# An antibody Fv against a Camelina 14-3-3-like protein

The target is 14-3-3-like protein GF14 iota isoform X1, from Camelina sativa: MSSSGSDKERETFVYMTKLSEQAERYDEMVETMKKVARVNSELTVEERNRLSVGYKNVIRARRASWKIMSSIKQNEECKGNESNVKHIKGYRQKVEDELANICQDILKPH

Our starting Fv, numbered sequentially along each chain: VH: QVQLQESGPGLVKPSETLSLTCAVSGYSISRKYIEGWIRQPPGKGLEWIGSIYDKVHPSYNPSLKSRVTISVDTSKNQFSLKLSSVTAADTAVYYCAGISLFVLSFENWGQGTLVTVSS VL: QSVLTQPPSVSAAPGQKVTISCSGSSSNVFFGDLSWYQQLPGTAPKRLIYDGNERASGIPDRFSGSKSGTSATLGITGLQTGDEADYYCGTSLGLLPEVFGGGTKLEIK

Computed backbone of the complex, before any changes:
Amino acid sequence: MSSSGSDKERETFVYMTKLSEQAERYDEMVETMKKVARVNSELTVEERNRLSVGYKNVIRARRASWKIMSSIKQNEECKGNESNVKHIKGYRQKVEDELANICQDILKPH
Amino acid sequence: QVQLQESGPGLVKPSETLSLTCAVSGYSISRKYIEGWIRQPPGKGLEWIGSIYDKVHPSYNPSLKSRVTISVDTSKNQFSLKLSSVTAADTAVYYCAGISLFVLSFENWGQGTLVTVSS
Amino acid sequence: QSVLTQPPSVSAAPGQKVTISCSGSSSNVFFGDLSWYQQLPGTAPKRLIYDGNERASGIPDRFSGSKSGTSATLGITGLQTGDEADYYCGTSLGLLPEVFGGGTKLEIK
């Protein structure tokens, strides 16, 4: 059972995924690609590869942020700025939680 | 310091189940780490067996998937490998290894334990 | 079976430079989180390089990594007899490491 409206909706999501990839908006790319998976059909090989690329970029961004926070934390520790170190740890924890959420999402069936 | 140490029988009979445990210290098994098993037959290369994320998300080498179970015991901070229906081809040094989510490579390795499958 | 291909062996004299290649099918190398591991005789593997070109902690800068297309390269300069080991590339086809190369034996002559 398929619908012309459902097929057009899926095609729109696929197109938007390609646009977000070109715009380097990878969080949106992944979310839009998930919408493709929810429409009543399986992802093609190309679509699965695109989702994988999206996830890798989203992960890369969080890992880069984590490295930056770690560098800033070390610098503030050397200065003895204990209050700032506490704030940096909190913000790094937020990035760590985001990365963990992304990793859990990848391991779920799509 | 992060340390991983394998334990278990060094000799397993054909058709039985190989069972190993890895004790982890220096971090707690959590959703920020991935735990894995790798093996190396004598004189051969490394083979990834499988990994487990956040206690409940295993991923297995397709060539071994039907015979492999990886599990976690958080109360002991340990994770385990079971490989069923073993043959001589499963004779290898078995390594446990850990990955932080932030690096995504096998950062920490156990020393390895030889398991021989022999009648 | 390895989807990552490495030469079985390479050799060089002390003080020289060597490179070890790692080639993969299609997207494994280009999109993977590629790492290099050193395994000295009788020991567990040790990570040298992660994410293609990042040195692991405590690894001297004479070890380097790079990626280009479907190929990755480990470079070692100023070779020492203690570098005689097996070297493996490994990559993740997603988040988790899933694949190792066949390994390359480095002989120092």
């Amino acid at each position: 059972m398929s619908s012309s409206g459902s097929d057009k909706e899926r095609e729109t999501f696929v197109y938007m995924t390609k646009l977000s990839e070109q715009a380097e908006r990878y969080d949106e790319m992944v979310e839009t690609m998930k919408k493709v998976a929810r429409v009543n059909s399986e992802l093609t090989v190309e679509e699965r590869n695109r989702l994988s690329v999206g996830y890798k970029n989203v992960i890369r961004a969080r890992r880069a942020s984590w490295k930056i926070m770690s560098s800033i934390k070390q610098n503030e520790e050397c200065k003895g700025n204990e209050s700032n170190v506490k704030h940096i740890k909190g913000y790094r924890q937020k990035v760590e939680d985001e990365l963990a959420n992304i990793c859990q999402d990848i391991l779920k069936p799509h | 310091q992060v340390q991983l140490q394998e334990s278990g029988p060094g000799l397993v009979k054909p058709s039985e189940t190989l069972s190993l445990t890895c004790a982890v210290s220096g971090y707690s098994i959590s959703r920020k780490y991935i735990e894995g098993w790798i093996r190396q037959p004598p004189g051969k290369g490394l083979e990834w067996i499988g990994s487990i994320y956040d206690k409940v998300h295993p991923s297995y080498n397709p060539s071994l998937k039907s015979r492999v179970t990886i599990s976690v015991d958080t109360s002991k901070n340990q994770f385990s490998l079971k490989l069923s229906s073993v043959t001589a081809a499963d004779t290898a040094v078995y390594y446990c290894a850990g990955i932080s989510l932030f690096v995504l490579s096998f950062e920490n390795w156990g020393q390895g334990t030889l398991v021989t499958v022999s009648s | 079976q390895s989807v990552l291909t490495q030469p079985p062996s390479v050799s060089a004299a002390p003080g020289q430079k060597v490179t070890i290649s790692c080639s993969g099918s299609s997207s494994n190398v280009f999109f993977g989180d590629l790492s290099w591991y050193q395994q000295l005789p009788g020991t567990a593997p040790k990570r040298l390089i992660y994410d293609g070109n990042e040195r692991a902690s405590g690894i001297p800068d004479r070890f380097s990594g790079s990626k280009s297309g479907t190929s990755a390269t480990l470079g070692i300069t100023g070779l020492q007899t203690g570098d005689e080991a097996d070297y493996y590339c490994g990559t993740s086809l997603g988040l988790l490491p899933e694949v190792f190369g066949g390994g390359t034996k480095l002989e120092i002559k």

Every structure and binding effect you will see comes from computation, and none from measurement.

## The CDR loops

We begin with VH Arg31→Ser + VH Leu104→Lys, in CDR-H1 and CDR-H3. Residues marked VH or VL are the antibody's, and the others are the target's. The starting Fv, our working design, has no reliable placement, so we cannot say what either residue touches. I'm flagging this variant as probably looser in the prediction. It has no reliable placement either, so contacts offer no explanation.

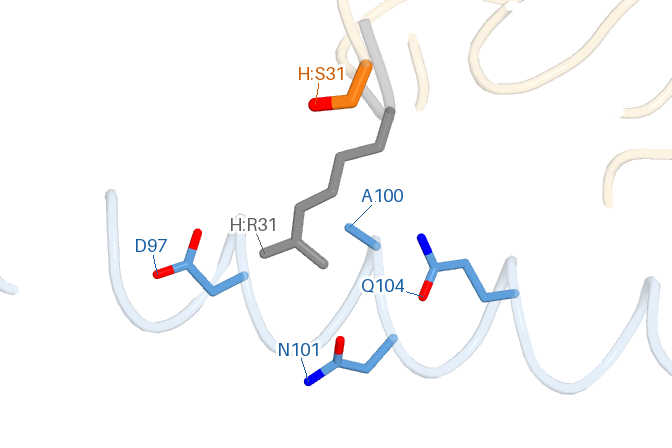
VH Arg31→Ser near target Asp97, Ala100, Asn101 and Gln104, with the old side chain gray, the new one orange and target residues blue. These views use one predicted model apiece and draw its polar contacts as dashes; a bond that most other predictions lack is treated as absent in the text.

Next is VH Val103→Asn + VL Ser92→Tyr + VL Leu95→Tyr, in CDR-H3 and CDR-L3, again with no known contacts. So, this variant versus the working design: it is predicted to bind more weakly. Its position remains uncertain, and we keep the starting sequence.

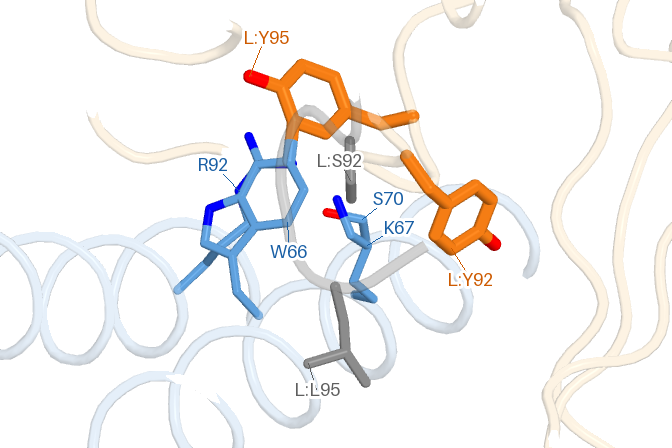
VL Leu95→Tyr + VL Ser92→Tyr near target Trp66, Lys67, Ser70 and Arg92, with the old binder laid onto the new pose.

Now take VL Val29→Pro + VL Glu54→Asp, in CDR-L1 and CDR-L2, whose original partners are also unknown. If I had to sum up the prediction, it'd be far better. A well-defined complex appears, with the VL Pro29 backbone hydrogen-bonding to Lys56 and VL Asp54 forming a salt bridge with Lys67. Proline may stiffen its loop, and the shorter acid may position its charge well, but we cannot separate their effects. This becomes the working design.

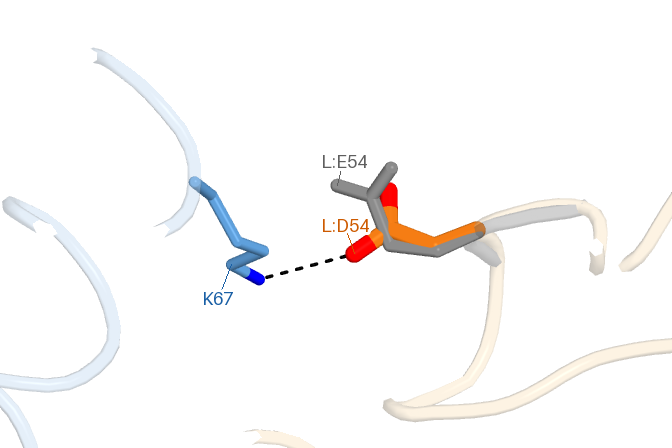
VL Glu54→Asp beside target Lys67, with the old binder laid onto the new pose.

## The charged patches and nearby hydrophobic surface

Consider VH Lys32→Asn + VH Tyr53→Met + VL Asp51→Tyr. The CDR-H1 lysine forms salt bridges with Glu96 and Asp97, the CDR-H2 tyrosine rests against Cys103, Gln104 and Leu107, and the CDR-L2 aspartate pairs with Arg63 and Lys67. This variant's modelled engagement likely fades. The methionine keeps the tyrosine's partners, but the asparagine only grazes Glu96 and the new tyrosine simply leans on Arg63. The antibody shifts, also breaking the VH Arg31 bridge to Asp97 and the VH Asp54 hydrogen bond to Gln104. Losing charge pairs on both patches is a plausible cause.

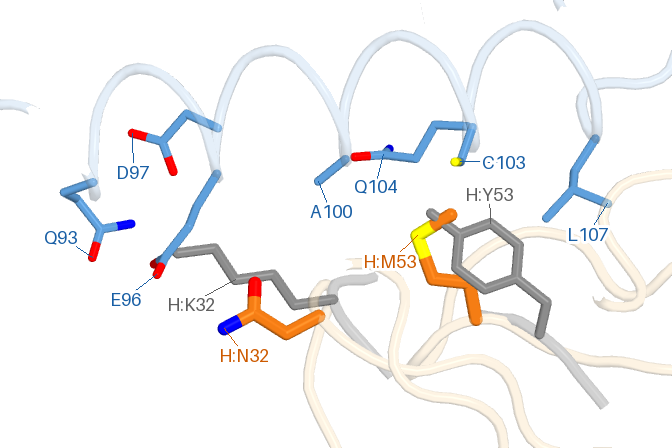
VH Tyr53→Met + VH Lys32→Asn with target Glu96, Asp97, Cys103, Gln104 and Leu107.

VH Leu101→Phe changes a CDR-H3 residue nestled against Leu99, Ala100 and Cys103. Predicted affinity class: severely compromised. The ring still reaches Leu99 and Cys103 but loses Ala100, and the salt bridges from VH Arg31 to Asp97 and VH Lys32 to Glu96 disappear. I infer that the site is sized for leucine, and a bulkier group disturbs the neighboring loop.

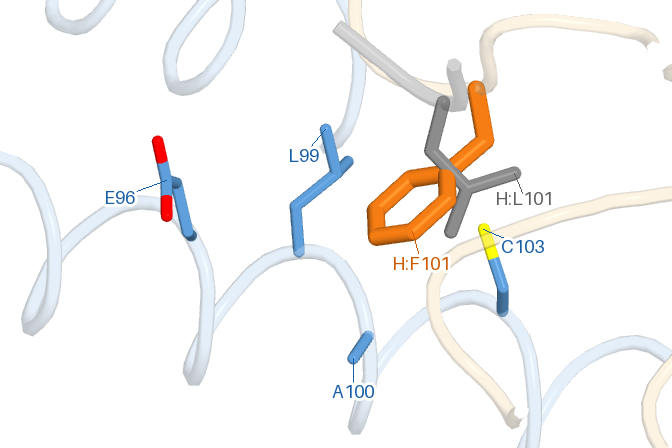
VH Leu101→Phe among target Glu96, Leu99, Ala100 and Cys103.

In VH Val103→Trp + VL Phe30→Gln, we replace a valine whose backbone hydrogen-bonds to Arg63 and a ring lying against Lys56. I'm flagging the modelled binding as probably looser than the working design's. Tryptophan spreads over Arg63, Trp66 and Lys67 without that hydrogen bond, while glutamine scarcely meets Lys56. The antibody moves, and VH Arg31 loses Asp97, Ala100 and Asn101. The added packing apparently does not repay those losses.

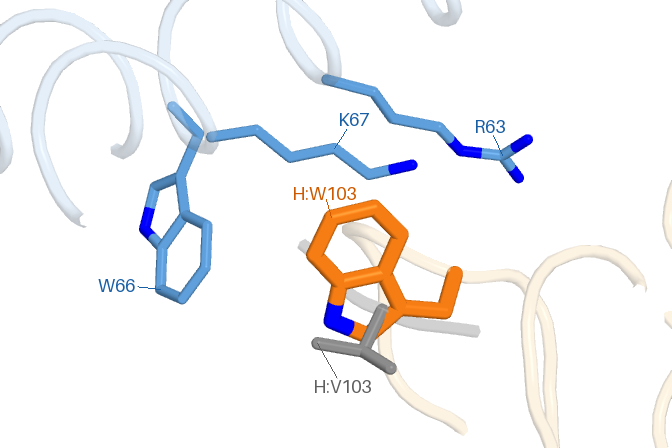
VH Val103→Trp with target Arg63, Trp66 and Lys67.

VL Asp51→Leu changes only the acid that bridges Arg63 and Lys67. So, against the working design, this variant is expected to bind more weakly. Leucine just brushes Arg63, and the VH Val103 backbone bond to that arginine goes too. Leucine is close to aspartate in shape, so the negative charge is probably what this basic patch needs.

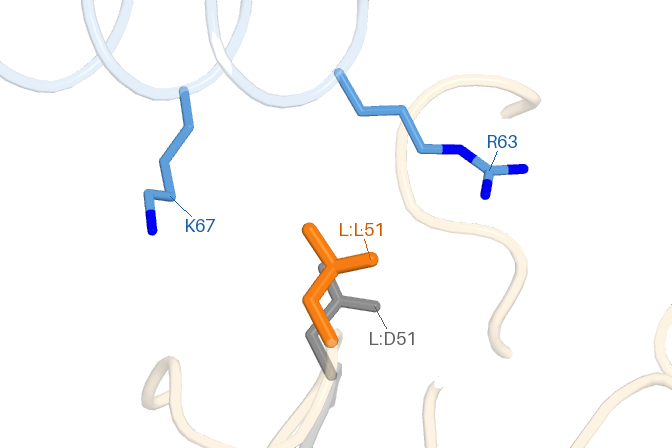
VL Asp51→Leu facing target Arg63 and Lys67.

With VH Lys32→Tyr, we revisit the lysine that lies along Glu96 and pairs with both it and Asp97. In a word, the prediction is better. Tyrosine hydrogen-bonds to Gln93 and Asp97 and packs against Glu96 and Ala100. A ring that covers the helix while offering a hydroxyl seems worth more here than a flexible positive charge. We carry it forward.

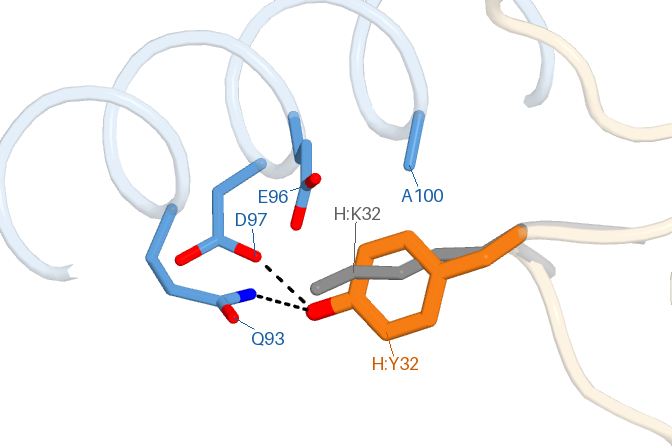
VH Lys32→Tyr with target Gln93, Glu96, Asp97 and Ala100.

Now we try VH Leu104→Lys by itself, where the leucine rests on Arg63. The variant's computed engagement likely weakens. Lysine still lies against Arg63, but the neighboring VH Val103 loses its backbone bond to it. Putting a positive charge beside an arginine probably unsettles this stretch of CDR-H3.

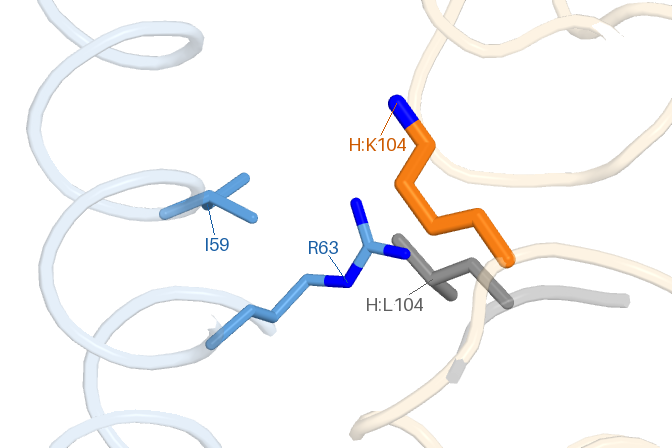
VH Leu104→Lys near target Ile59 and Arg63.

## The light-chain rim and the heavy-chain contacts

Next comes VH Glu107→Gly + VL Phe30→Gly + VL Glu98→Phe. Neither glutamate, in CDR-H3 or CDR-L3, touches the target consistently, and the phenylalanine's backbone now hydrogen-bonds to Lys56. Predicted affinity class: improved. VL Gly30 hardly reaches Lys56, and the other new residues make no lasting contact. Instead, VL Phe31 gains packing on Ile106, and VL Leu96 on Leu107. The benefit may be indirect, through how the loops settle, and we cannot credit any one substitution. All three enter the working design.

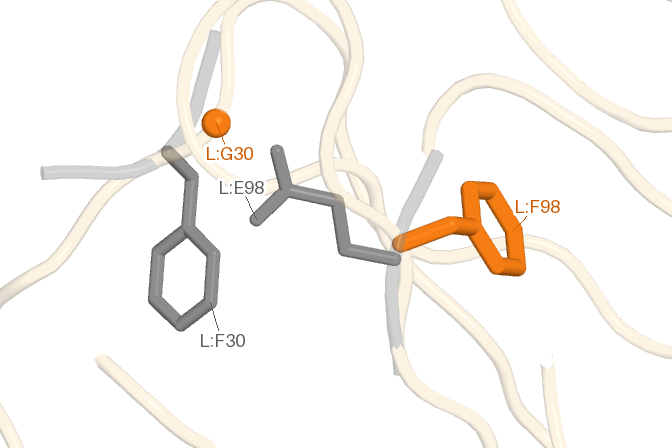
VL Phe30→Gly + VL Glu98→Phe, with no target residue near enough to draw.

Take VH Tyr32→His + VH Tyr53→Asn + VL Leu96→Ile. The first tyrosine spans Gln93, Glu96, Asp97 and Ala100, the second covers Cys103, Gln104 and Leu107, and the leucine touches Leu107. I'm flagging this one as probably looser in the model. Histidine loses Gln93, asparagine hydrogen-bonds to Gln104 but loses Cys103, and isoleucine keeps Leu107. VH Arg31 and VH Asp54 also stop bonding to Gln104. The smaller side chains may cover this helix less well.

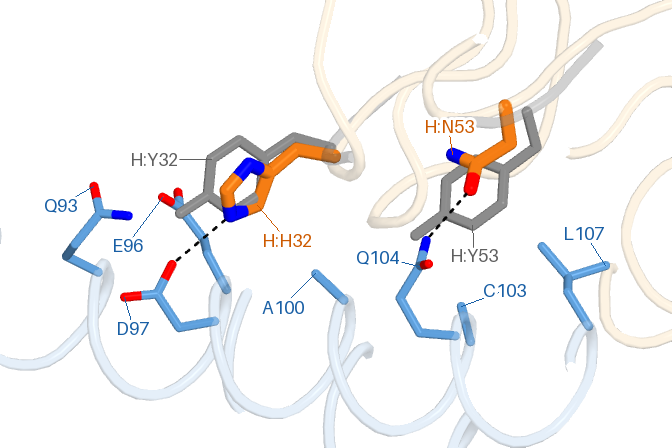
VH Tyr32→His + VH Tyr53→Asn along target Gln93, Asp97, Cys103, Gln104 and Leu107.

VL Pro29→Tyr + VL Gly30→Val changes CDR-L1 residues that by now only skim Lys56. So, this variant versus the working design: they are predicted to bind about the same. Tyrosine finds no stable partner, valine remains marginal, and VL Leu96 slips off Leu107. These positions seem too peripheral for the extra bulk to matter, and we keep the working design.

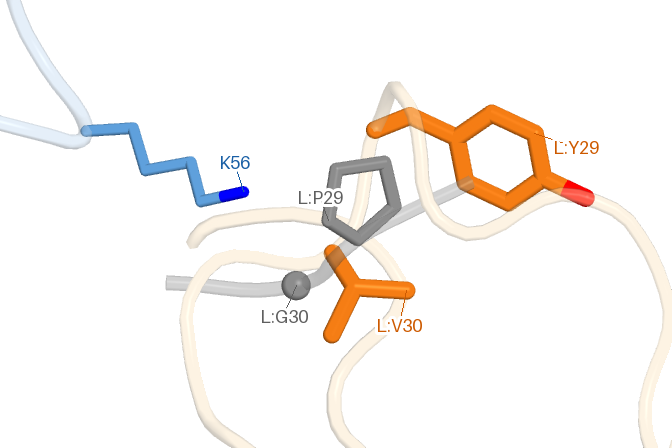
VL Gly30→Val + VL Pro29→Tyr near target Lys56.

Further along that loop, VL Gly32→Ser replaces a residue in faint contact with Arg63. My one word for the prediction is neutral. Serine's contact is just as faint, so there seems to be room for a small side chain but little for it to do. VL Leu96 again leaves Leu107 at no evident cost. Glycine stays.

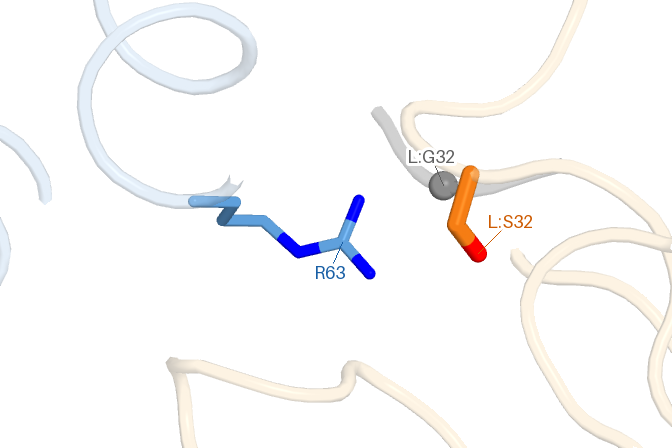
VL Gly32→Ser near target Arg63.

Now consider VH Val103→Trp + VL Pro29→Asp + VL Asp51→Lys. The valine's backbone bonds to Arg63, the proline grazes Lys56, and the aspartate bridges Arg63 and Lys67. Modelled engagement likely fades. VL Asp29 gains a salt bridge with Lys56, and tryptophan again trades the backbone bond for packing on Arg63, Trp66 and Lys67. VL Lys51, however, scarcely reaches Lys67. Reversing that charge is a likely contributor, given what leucine does there alone.

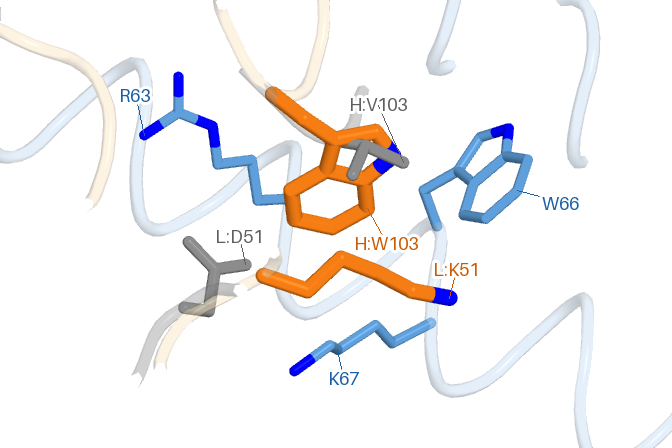
VH Val103→Trp + VL Asp51→Lys with target Arg63, Trp66 and Lys67.

## CDR-H3 and its neighboring loops

In VH Phe102→Val + VL Pro29→Gly, the phenylalanine packs on Trp66, Glu96 and Leu99 and bonds to Arg63 through its backbone, while the proline is at the edge of Lys56. Predicted affinity class: essentially unaltered. Valine keeps the backbone bond and Trp66 but gives up Glu96 and Leu99, and glycine stays marginal. The ring's full reach may therefore be dispensable. The working design stands.

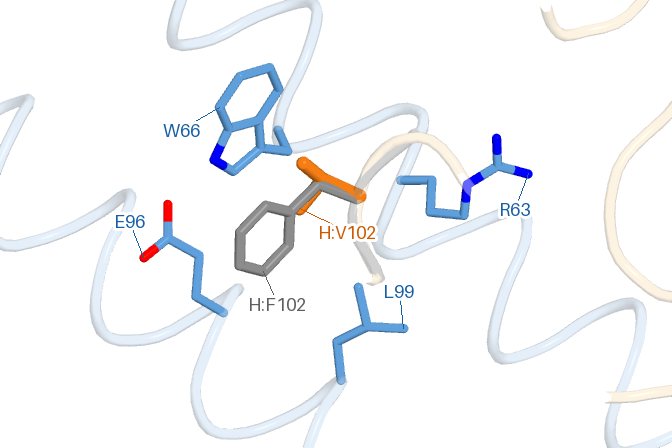
VH Phe102→Val with target Arg63, Trp66, Glu96 and Leu99.

Next is VH Leu101→Arg + VL Phe31→Tyr + VL Gly32→Arg. The leucine sits against Leu99, Ala100 and Cys103, the phenylalanine against Lys56, Ile59 and Ile106, and the glycine just within reach of Arg63. I'm flagging predicted binding as probably far looser. The antibody no longer has a reliable placement, so we have no new contacts to read. One arginine could be too large and polar for the leucine's site, and the other could repel Arg63, but neither is tested alone.

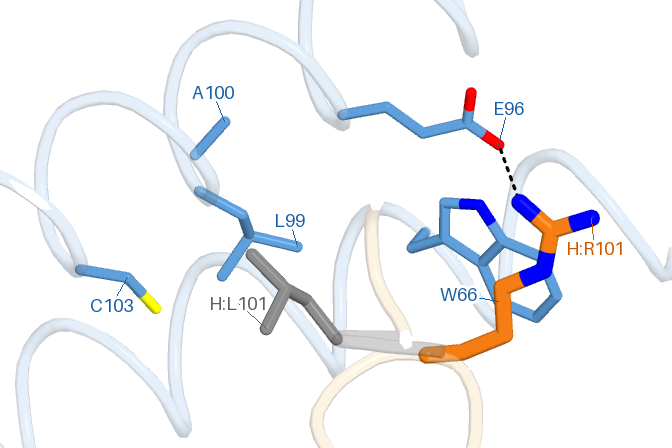
VH Leu101→Arg with target Trp66, Glu96, Leu99, Ala100 and Cys103.

VH Tyr53→Ile + VH Phe102→Tyr changes the ring on Cys103, Gln104 and Leu107 and the ring on Trp66, Glu96 and Leu99. So, against the working design, this variant is computed to bind far more weakly. VH Tyr102 keeps all the phenylalanine's contacts, including the backbone bond to Arg63, but isoleucine retains only Leu107. VH Arg31 and VH Asp54 lose their bonds to Gln104, and VL Phe31 leaves Lys56. That points toward VH position 53, although the added hydroxyl could also be costly.

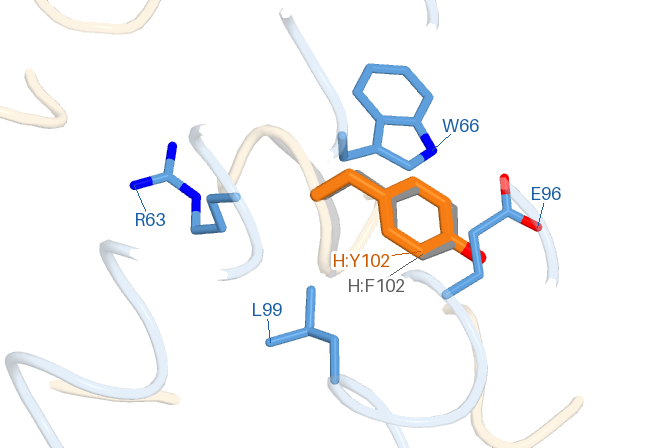
VH Phe102→Tyr with target Arg63, Trp66, Glu96 and Leu99.

VL Gly30→Thr returns us to the glycine that skims Lys56. Summed up in a word, the prediction is neutral. The threonine backbone hydrogen-bonds to Arg60 and the VL Phe31 backbone to Arg63, while VL Leu96 lets go of Leu107. New bonds on this rim may gain little over bonds to water. We keep the glycine.

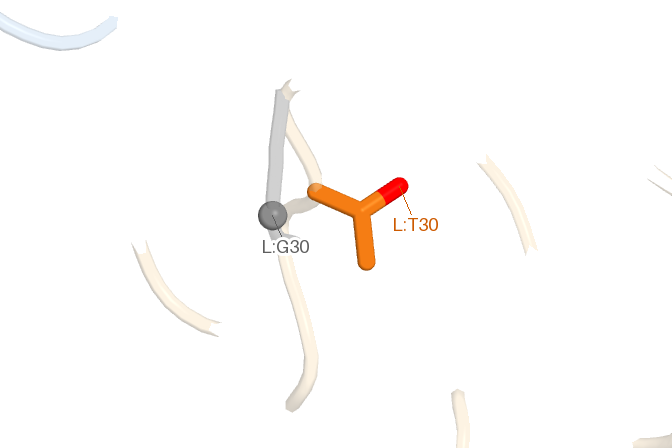
VL Gly30→Thr, with no target residue near enough to draw.

## The whole interface

Our best design carries VH Lys32→Tyr + VH Glu107→Gly + VL Val29→Pro + VL Phe30→Gly + VL Glu54→Asp + VL Glu98→Phe. It has a well-defined modelled interface and is predicted to bind far better than the starting Fv.

Here is its sequence: VH: QVQLQESGPGLVKPSETLSLTCAVSGYSISRYYIEGWIRQPPGKGLEWIGSIYDKVHPSYNPSLKSRVTISVDTSKNQFSLKLSSVTAADTAVYYCAGISLFVLSFGNWGQGTLVTVSS VL: QSVLTQPPSVSAAPGQKVTISCSGSSSNPGFGDLSWYQQLPGTAPKRLIYDGNDRASGIPDRFSGSKSGTSATLGITGLQTGDEADYYCGTSLGLLPFVFGGGTKLEIK

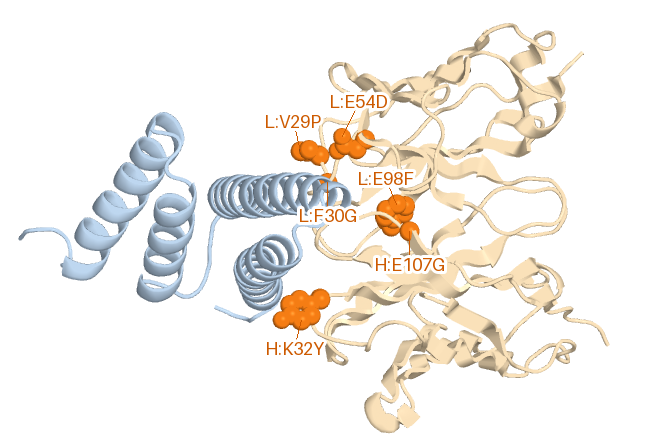
The final complex, with the target pale blue, the binder pale orange and side chains that differ from the start as orange spheres.

So what does this target want? On its basic patch, the predictions favor acids: VL Asp51 between Arg63 and Lys67, and VL Asp54 beside Lys67. They also favor keeping the backbones of VH Phe102 and VH Val103 bonded to Arg63, with an uncharged VH Leu104 alongside.

Along the helix from Gln93 to Leu107, they favor leucine at VH 101 against Leu99, Ala100 and Cys103, and a tyrosine at VH 32 that both packs and hydrogen-bonds. VH Arg31 supplies a salt bridge to Asp97 and shares Gln104 with VH Asp54. VH Tyr53 looks worth keeping, since every variant replacing it fares worse and loses the VH Asp54 bond to Gln104, though always alongside other substitutions. VL Phe31, VL Leu95 and VH His57 add packing around Ile106 and Leu107.

The predictions leave latitude at VL 29 and 30 once the complex is established, and allow a small residue at VL 32. They disfavor extra bulk at VH 101, removing the acid at VL 51, positive charge beside Arg63, and new packing that costs the existing hydrogen bonds and salt bridges.